Researcher: The target is the putative TATA-binding protein pB263R of African swine fever virus: MEDETELCFRSNKVTRLEMFVCTYGGKITSLACSHMELIKMLQIAEPVKALNCNFGHQCLPGYESLIKTPKKTKNMLRRPRKTEGDGTCFNSAIEASILFKDKMYKLKCFPSTGEIQVPGVIFPDFEDGKNIIQQWVDFLQHQPIEKKIQIIEFKTIMINFKFQINPVSPRVIIHLKKFAALLEHIPTPYPIREIKPPLEDSKVSAKFMVSPGKKVRINVFLKGKINILGCNTKESAEIIYTFLKDLISVHWQEILCVLPVPD

The starting nanobody is: EVQLVESGGGLVQPGRSLTLSCAASGFTLRGRSAGWYRQAPGKQRELVAAIFRDITGYADSVKGRFTISRDNAKNSIYLQMNSLRPEDTALYYCAAYAAEVGGRTYWGQGTQVTVSS

Predicted complex (target, then binder):
């Protein structure tokens, strides 16, 4: 005779692994100028938010056509160090706001080297990261810059994935304390460095060593959402995704439970 | 009754090999989480190798030298230890997770491995 929890689990589907947040990086044609020189150039054409990494930052007025509410904080400088007063900054970058698919993304650009970062791209399609950088390149190409500007390198720096154990009954949940205990006690082929049991935030968090130098973090939530965070590659996420699916499939009696019917 | 019984420990010279065995009774190891731990004097117990279904994993200090395997017909796991070093000297424990009998990790009594010149 099958257990009620087993019947509920068998009627559920585990969703496929979905990429939901990415950080992209790359390199464009070097402008061979400081961030301050680029800021001056861009102030003539269009406003761009600037980032000064080591001195506090000067912020241009935002693109008002891209942002409905203007910033209340103006360009502010942190108190400079004595050596910083010569007007140079070797680690300075510009932060640009790029509108893409109705969302504003922050793009960090180092004009002297051409390095680019785009953190936090949500639910990207295959080309979204490159297309965001291309909008920045296209914007720069419309400025009085005599170089041809193009993307030289493009890479994905970090990927966050998610999947869902889709219980067909809202009464079937993951017993988070038992799941944390399972992770603490089983021998596992992927060593676990940290296990954060559920306290007040209704999740279990654990850090797995997938292979040498490849770490991922999982967050497991009461209603069956599972995040796989900080992946360098899709392969690292797929390894942990497959492992977690198998682990839950073997231990469902222990870690899934049915909430009582309210009185 | 769940039991795990280790065998195969002993005294060996550095650079030699040793095979540890762990036989399980009272539950089946097929597809389950099982592994080898070790504890050197004055140190905490550490996971050395683990197996879950067809997936194996190793501590960095033993990777490439040790191999875990499972024989489902004998309901046993093994640890092949090659190129042994004095740092591998420890009491070695077999462990397995047995959900059917109370959802806990079961441990063997341990078998001593001593690597000395």
């Amino acid at each position: 005779m099958e257990d009620e929890t087993e019947l509920c689990f068998r009627s559920n589907k585990v969703t496929r692994l979905e990429m939901f947040v990415c950080t992209y990086g790359g390199k464009i044609t070097s402008l061979a100028c400081s961030h301050m020189e680029l800021i001056k150039m861009l102030q003539i054409a269009e406003p761009v938010k600037a980032l000064n990494c080591n001195f506090g930052h000067q912020c241009l007025p935002g693109y008002e056509s891209l942002i409905k509410t203007p910033k209340k904080t103006k360009n502010m400088l942190r108190r400079p160090r004595k050596t910083e007063g010569d007007g140079t900054c070797f680690n300075s970058a510009i932060e640009a706001s790029i509108l893409f698919k109705d969302k504003m993304y922050k793009l960090k650009c180092f004009p002297s080297t051409g390095e680019i970062q785009v953190p936090g791209v949500i639910f990207p399609d295959f080309e979204d990261g490159k297309n965001i950088i291309q909008q920045w390149v296209d914007f720069l190409q419309h400025q009085p810059i005599e170089k041809k500007i193009q993307i030289i390198e493009f890479k994905t720096i970090m990927i966050n994935f998610k999947f869902q154990i889709n219980p067909v009954s809202p009464r079937v949940i993951i017993h988070l304390k038992k799941f944390a205990a399972l992770l603490e006690h089983i021998p596992t082929p992927y060593p676990i460095r940290e296990i954060k049991p559920p306290l007040e935030d209704s999740k279990v968090s654990a850090k797995f060593m997938v292979s040498p130098g490849k770490k991922v973090r999982i967050n497991v939530f009461l209603k069956g959402k599972i995040n796989i965070l900080g992946c360098n590659t899709k392969e690292s996420a797929e390894i942990i995704y497959t492992f977690l699916k198998d682990l839950i499939s073997v231990h469902w009696q222990e870690i899934l439970c049915v909430l009582p019917v309210p009185d | 009754e769940v039991q795990l019984v280790e065998s195969g420990g002993g005294l060996v010279q550095p650079g030699r090999s040793l095979t540890l065995s762990c036989a399980a009774s009272g539950f089946t190891l097929r597809g389950r989480s099982a592994g080898w731990y070790r504890q050197a004097p004055g140190k905490q117990r550490e996971l050395v190798a683990a197996i879950f279904r067809d997936i194996t994993g190793y501590a960095d200090s033993v990777k490439g030298r040790f191999t875990i395997s499972r024989d489902n017909a004998k309901n046993s796991i093994y640890l092949q230890m090659n190129s042994l070093r004095p740092e591998d000297t420890a009491l070695y424990y077999c462990a397995a997770y047995a959900a059917e009998v109370g959802g806990r990790t079961y441990w063997g009594q341990g078998t001593q491995v001593t690597v000395s010149s």

Where do they meet?

Modeller: The site spans a target loop, Ile186 to Tyr190, and helical residues including Leu182, His185 and a stretch from Thr242 to Glu254. Numbering is sequential along each chain, not by antibody convention, so anything above 117 is the target's.

The binder's Ser33 in CDR1, framework Tyr37, and Ala50 and Ile55 in CDR2 rest on the loop. Also in CDR2, Phe52 lies between loop and helix, and Arg53 pairs with Asp246. In CDR3, Tyr97 hydrogen-bonds to Glu254, and Thr105 to the His185 backbone. All structures and outcomes here are computed, not measured.

Researcher: Is mutating glycine 57 to tryptophan likely to harm binding?

Modeller: Yes, the predicted harm is large. Gly57, in CDR2, only grazes the target's Pro189, and with tryptophan no reliable binding pose emerges. There may be too little room for a bulky ring beside the loop.

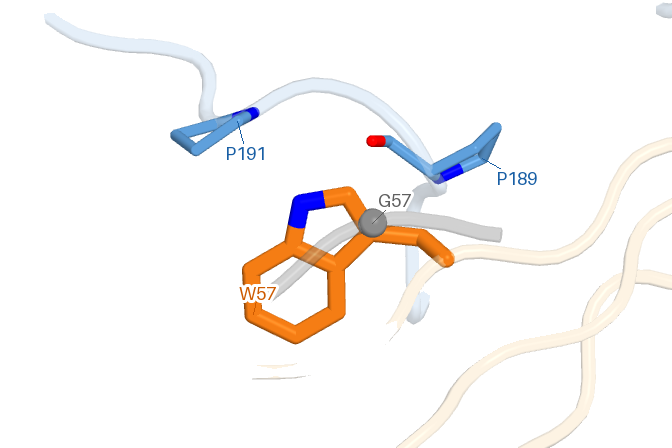
Glycine 57 to tryptophan near Pro189 and Pro191, with the old residue gray, the new one orange and target residues blue. In every panel, a dashed line is a polar contact in that particular model; the text counts only contacts that most of the models share.

Researcher: Can I order serine 33 to asparagine with arginine 53 to lysine without losing binding?

Modeller: Yes, binding is predicted to improve, and this becomes the parent sequence for further steps. Asn33 keeps serine's packing against the target's Ile186 and Pro187 and adds hydrogen bonds to the Pro187 backbone and His251. Lys53 preserves the Asp246 salt bridge. The longer amide linking loop and helix plausibly explains the gain, though neither mutation is isolated.

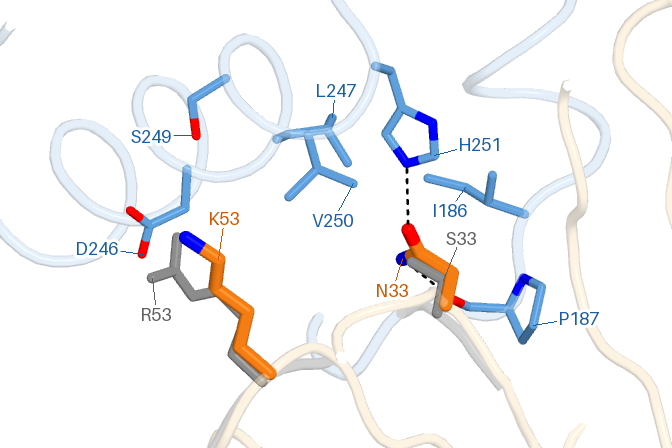
Serine 33 to asparagine and arginine 53 to lysine, with target Ile186, Pro187, Asp246 and His251.

Researcher: What is the impact of lysine 53 to arginine with isoleucine 55 to arginine?

Modeller: Computed binding is about the same, so the parent stays. Arg53 keeps the salt bridge, touches the target's Val250 and hydrogen-bonds to Ser249. Arg55 retains isoleucine's contacts with Pro189 and Tyr190, reaches Phe243, bonds to the Thr242 backbone and also pairs with Asp246. The cost of immobilizing and desolvating long charged side chains may cancel these additions.

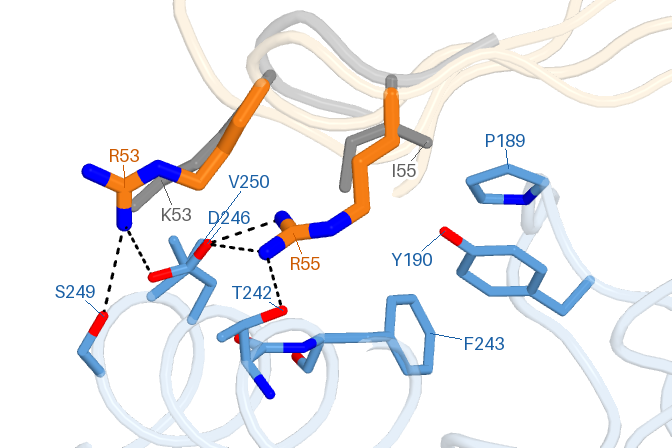
Lysine 53 to arginine and isoleucine 55 to arginine, with target Tyr190, Thr242, Asp246 and Ser249.

Researcher: Is phenylalanine 52 to tyrosine with threonine 105 to serine likely to be harmful?

Modeller: Yes, predicted binding is far worse, with no dependable pose. Phe52 sits among the target's Pro189, Phe243, Asp246, Leu247 and Val250, a mostly nonpolar patch where a hydroxyl could be costly to bury. Serine could in principle keep Thr105's bond to the His185 backbone, but either mutation may contribute.

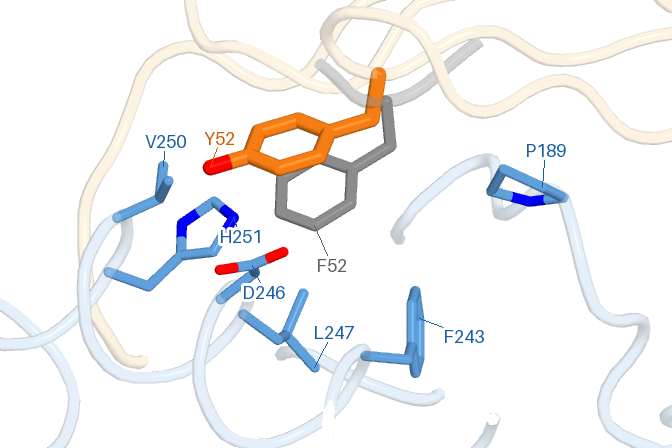
Phenylalanine 52 to tyrosine, laid onto the parent's pose, among target Pro189, Phe243, Leu247 and Val250.

Researcher: Can I safely order glycine 57 to phenylalanine?

Modeller: No, binding is expected to drop sharply. Glycine's light touch on the target's Pro189 gives way to an uncertain complex. As with tryptophan, crowding is a reasonable guess.

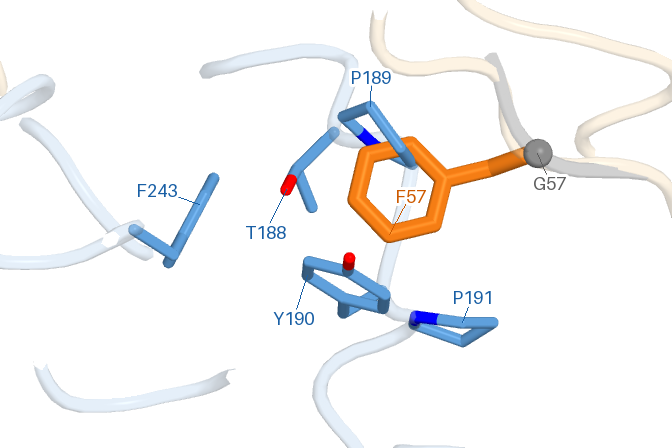
Glycine 57 to phenylalanine, laid onto the parent's pose, near target Thr188, Pro189 and Tyr190.

Researcher: How does asparagine 33 to phenylalanine with glycine 57 to leucine affect binding?

Modeller: Predicted strength falls greatly, and the binder cannot be placed reliably. Phenylalanine cannot make asparagine's side-chain bonds to the target's Pro187 and His251, while leucine adds bulk near Pro189. Either could be enough.

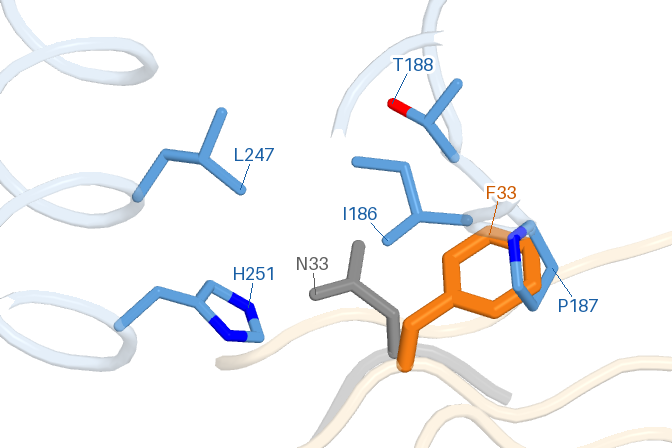
Asparagine 33 to phenylalanine, laid onto the parent's pose, near target Ile186, Pro187 and His251.

Researcher: Would phenylalanine 52 to glutamate with alanine 99 to arginine hurt?

Modeller: Yes, severely in the prediction, which finds no convincing pose. Ala99 in CDR3 just brushes the target's Glu254, so arginine might seem a good partner. But glutamate replaces a well-packed ring with a charge in nonpolar surroundings, beside the negative Asp246. That is the likelier cause, although this step cannot separate them.

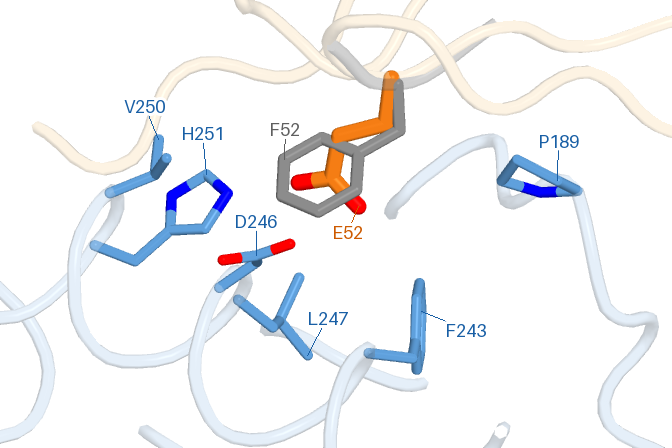
Phenylalanine 52 to glutamate, laid onto the parent's pose, among target Phe243, Asp246 and Leu247.

Researcher: Can I order arginine 32 to glutamate without worry?

Modeller: No, modelled binding drops. Arg32 in CDR1 has no lasting target contact, while Glu32 skims Val250 and His251, and the binder's Tyr97 loses its packing against His185. The charge reversal may sit poorly near the target's acidic residues, but the contacts do not establish that.

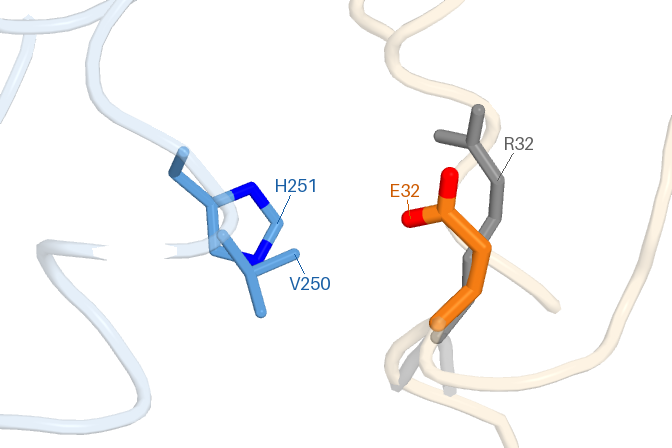
Arginine 32 to glutamate, with target Val250 and His251.

Researcher: What does phenylalanine 52 to tyrosine with lysine 53 to glycine do?

Modeller: Predicted binding decreases steeply, leaving no trustworthy pose. Glycine removes the salt bridge to the target's Asp246 and may loosen CDR2, while tyrosine again brings a hydroxyl to the nonpolar patch. Both Tyr52 variants fare badly, which casts suspicion on it without isolating it.

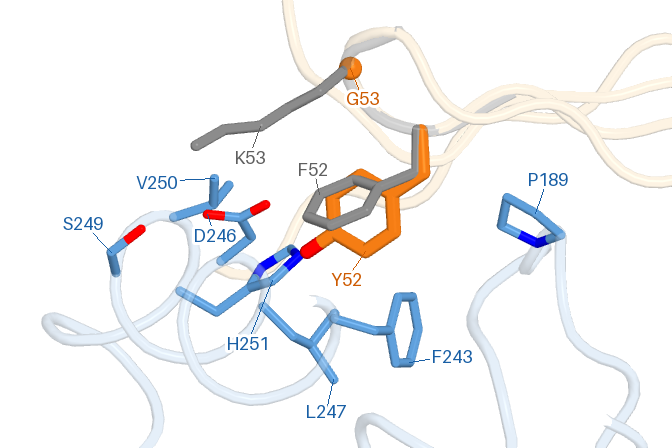
Phenylalanine 52 to tyrosine and lysine 53 to glycine, laid onto the parent's pose, with target Phe243, Asp246 and Val250.

Researcher: Is glycine 31 to leucine with alanine 34 to tryptophan likely to be harmful?

Modeller: No, it is predicted to be about neutral, and the parent is kept. Leu31 loses glycine's faint contact with the target's Val250, and Trp34, like alanine, hardly meets Pro187. Elsewhere in CDR1, Arg32 gains packing against Val250 while Asn33 loses it against Pro187. The bulk is probably tolerated because neither new side chain presses into the target.

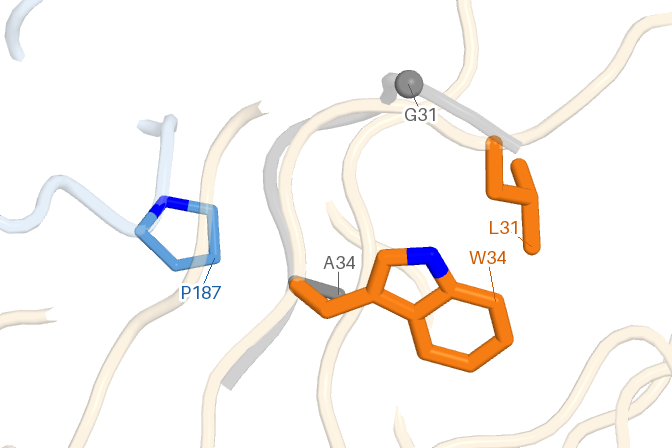
Glycine 31 to leucine and alanine 34 to tryptophan, with target Pro187.

Researcher: Can I order alanine 34 to methionine with tyrosine 97 to phenylalanine and keep binding?

Modeller: No, a large loss is predicted, and the pose becomes uncertain. Tyr97 lies against the target's Leu182, His185, Ile186 and His251, and phenylalanine lacks the hydroxyl for bonding to Glu254. Position 34, marginal to Pro187, accepts tryptophan in the previous step, so I suspect the missing hydroxyl, though methionine is not cleared.

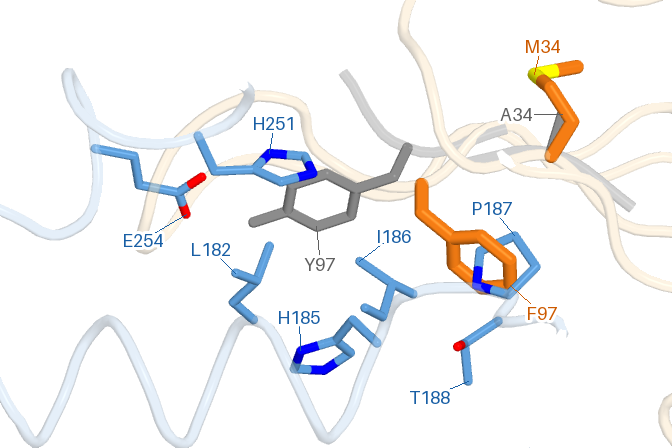
Alanine 34 to methionine and tyrosine 97 to phenylalanine, laid onto the parent's pose, with target Ile186, Pro187, His251 and Glu254.

Researcher: What is the impact of isoleucine 55 to histidine?

Modeller: Predicted binding strength increases, and His55 joins Asn33 and Lys53 in the parent sequence. It keeps the contacts with the target's Pro189 and Tyr190, extends to Thr242 and Phe243, and hydrogen-bonds to Tyr190 and Asp246. A compact ring with polar nitrogens seems to suit this partly aromatic, partly polar spot.

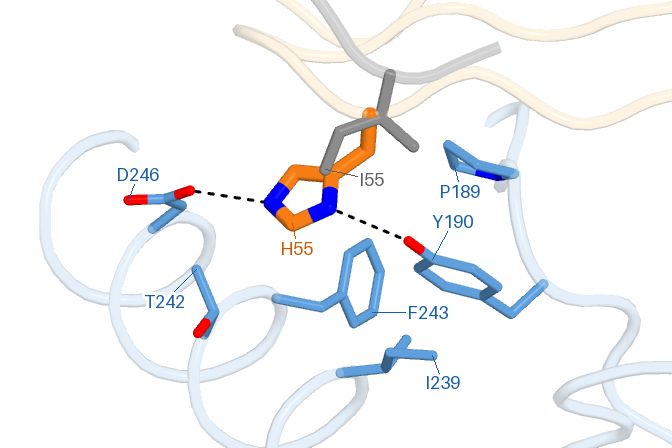
Isoleucine 55 to histidine, with target Pro189, Tyr190, Thr242, Phe243 and Asp246.

Researcher: Is glycine 57 to isoleucine likely to do harm?

Modeller: Yes, computed binding is much worse, without a credible pose. A branched aliphatic side chain fares like the aromatic ones. Glycine may allow a close approach to the target's Pro189, or a backbone shape that these residues resist.

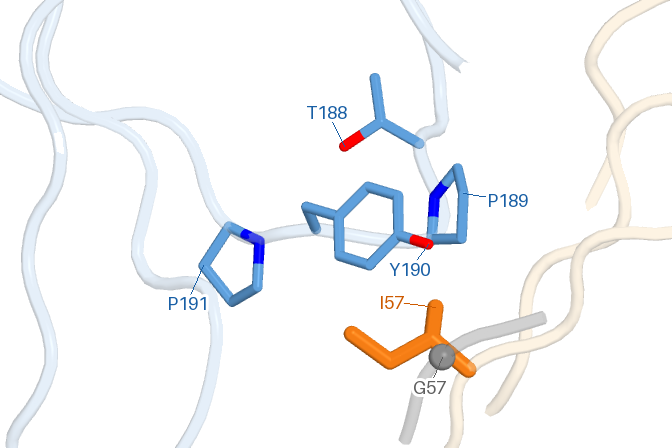
Glycine 57 to isoleucine, beside target Thr188, Pro189, Tyr190 and Pro191.

Researcher: Is it safe to order asparagine 33 to glutamine with glycine 103 to asparagine?

Modeller: No, binding is expected to weaken. Gln33 still bonds to the target's His251 and contacts Ile186 and Pro187, but the bond to the Pro187 backbone is gone. Asn103 in CDR3 rests against Glu254, which glycine only grazes, and Tyr97 loses its His185 contact. Glutamine may be too long to bridge loop and helix, though either mutation could be responsible.

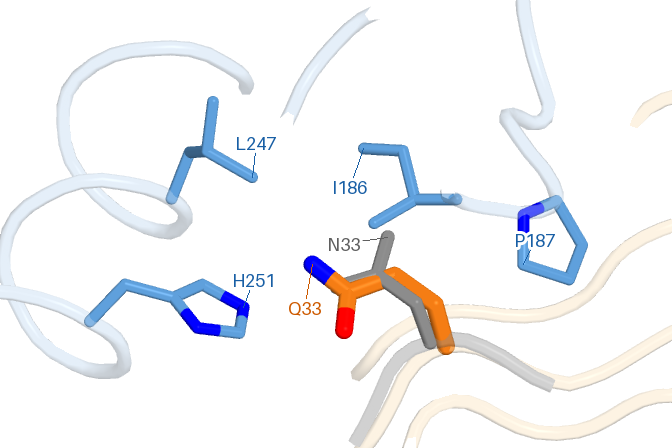
Asparagine 33 to glutamine, with target Ile186, Pro187 and His251.

Researcher: How does histidine 55 to arginine with threonine 56 to alanine change binding?

Modeller: Modelled strength decreases. Arg55 covers much the same target surface but trades histidine's hydrogen bonds to Tyr190 and Asp246 for an Asp246 salt bridge. Binder position 56 stays at the fringe of Pro189. Together with the earlier Arg55 variant, which only matches its isoleucine parent, this suggests histidine fits better, although alanine may contribute.

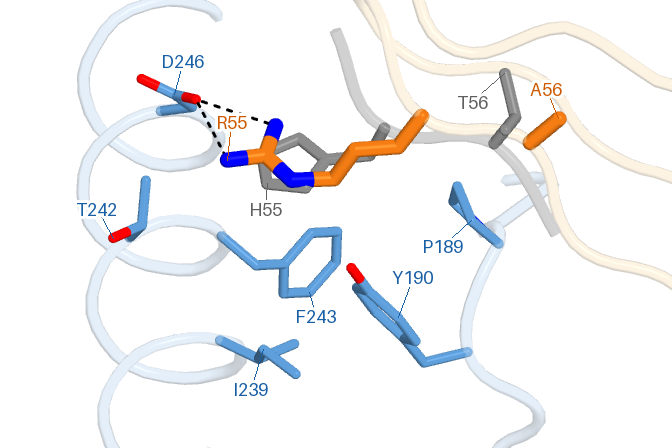
Histidine 55 to arginine and threonine 56 to alanine, with target Pro189, Tyr190 and Asp246.

Researcher: Would tyrosine 97 to leucine be harmful?

Modeller: Yes, the predicted loss is large. Leucine still touches the target's Ile186 and His251 but gives up Leu182, His185 and Glu254, hydrogen bond included. A new contact between binder Leu47 and Pro187 does not compensate. Tyrosine's reach and hydroxyl both appear useful.

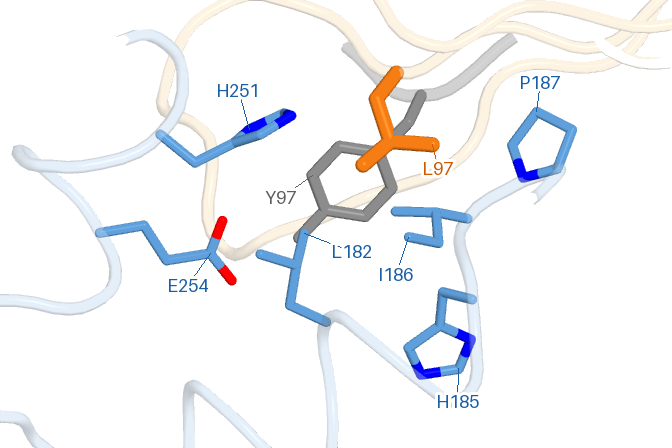
Tyrosine 97 to leucine, with target Leu182, His185, Ile186, His251 and Glu254.

Researcher: Can I order glycine 31 to aspartate without losing binding?

Modeller: Yes, predicted binding holds about steady, and the parent is unchanged. Aspartate, like glycine, merely brushes the target's Val250, consistent with a tolerant position at the rim.

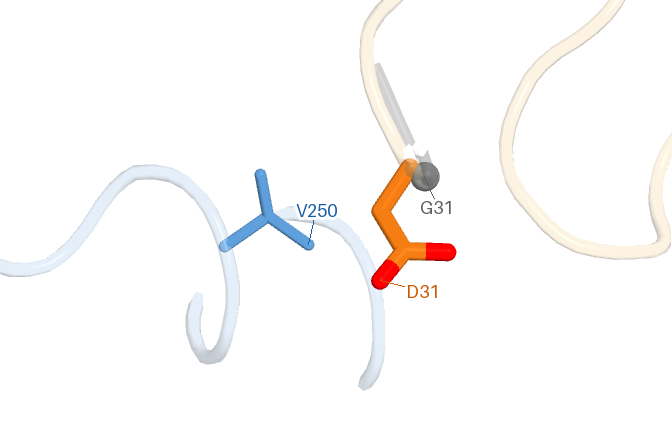
Glycine 31 to aspartate, with target Val250.

Researcher: Which design is best overall?

Modeller: The one carrying Asn33, Lys53 and His55. Its predicted binding is far better than the starting design's, with moderate confidence in the interface. Its sequence is: EVQLVESGGGLVQPGRSLTLSCAASGFTLRGRNAGWYRQAPGKQRELVAAIFKDHTGYADSVKGRFTISRDNAKNSIYLQMNSLRPEDTALYYCAAYAAEVGGRTYWGQGTQVTVSS

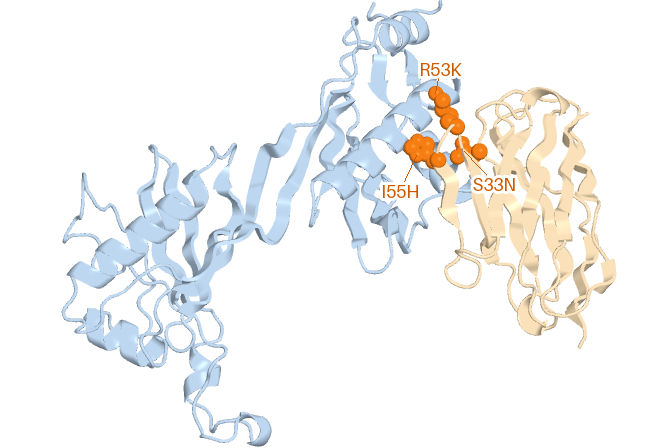
The final complex, with the target pale blue, the binder pale orange and side chains that differ from the start as orange spheres.

Researcher: What does this target want from a binder?

Modeller: The predictions favor side chains that span its loop and helix. On the binder, that means a nonpolar ring at Phe52, a short amide at Asn33 linking the Pro187 backbone to His251, a polar ring at His55 linking Tyr190 to Asp246, and Tyr97 reaching Glu254. Lysine or arginine at 53 pairs with Asp246, while Tyr37, Ala50 and Thr105 supply supporting contacts.

They disfavor bulk at Gly57, leucine at 97 and glutamate at 32. Paired mutations also argue, less directly, against polarity at 52, larger residues at 33 and removing Tyr97's hydroxyl. Position 31 looks tolerant. Extra contacts alone do not ensure better predicted binding, and the gains come with compact side chains that add hydrogen bonds while keeping the existing packing.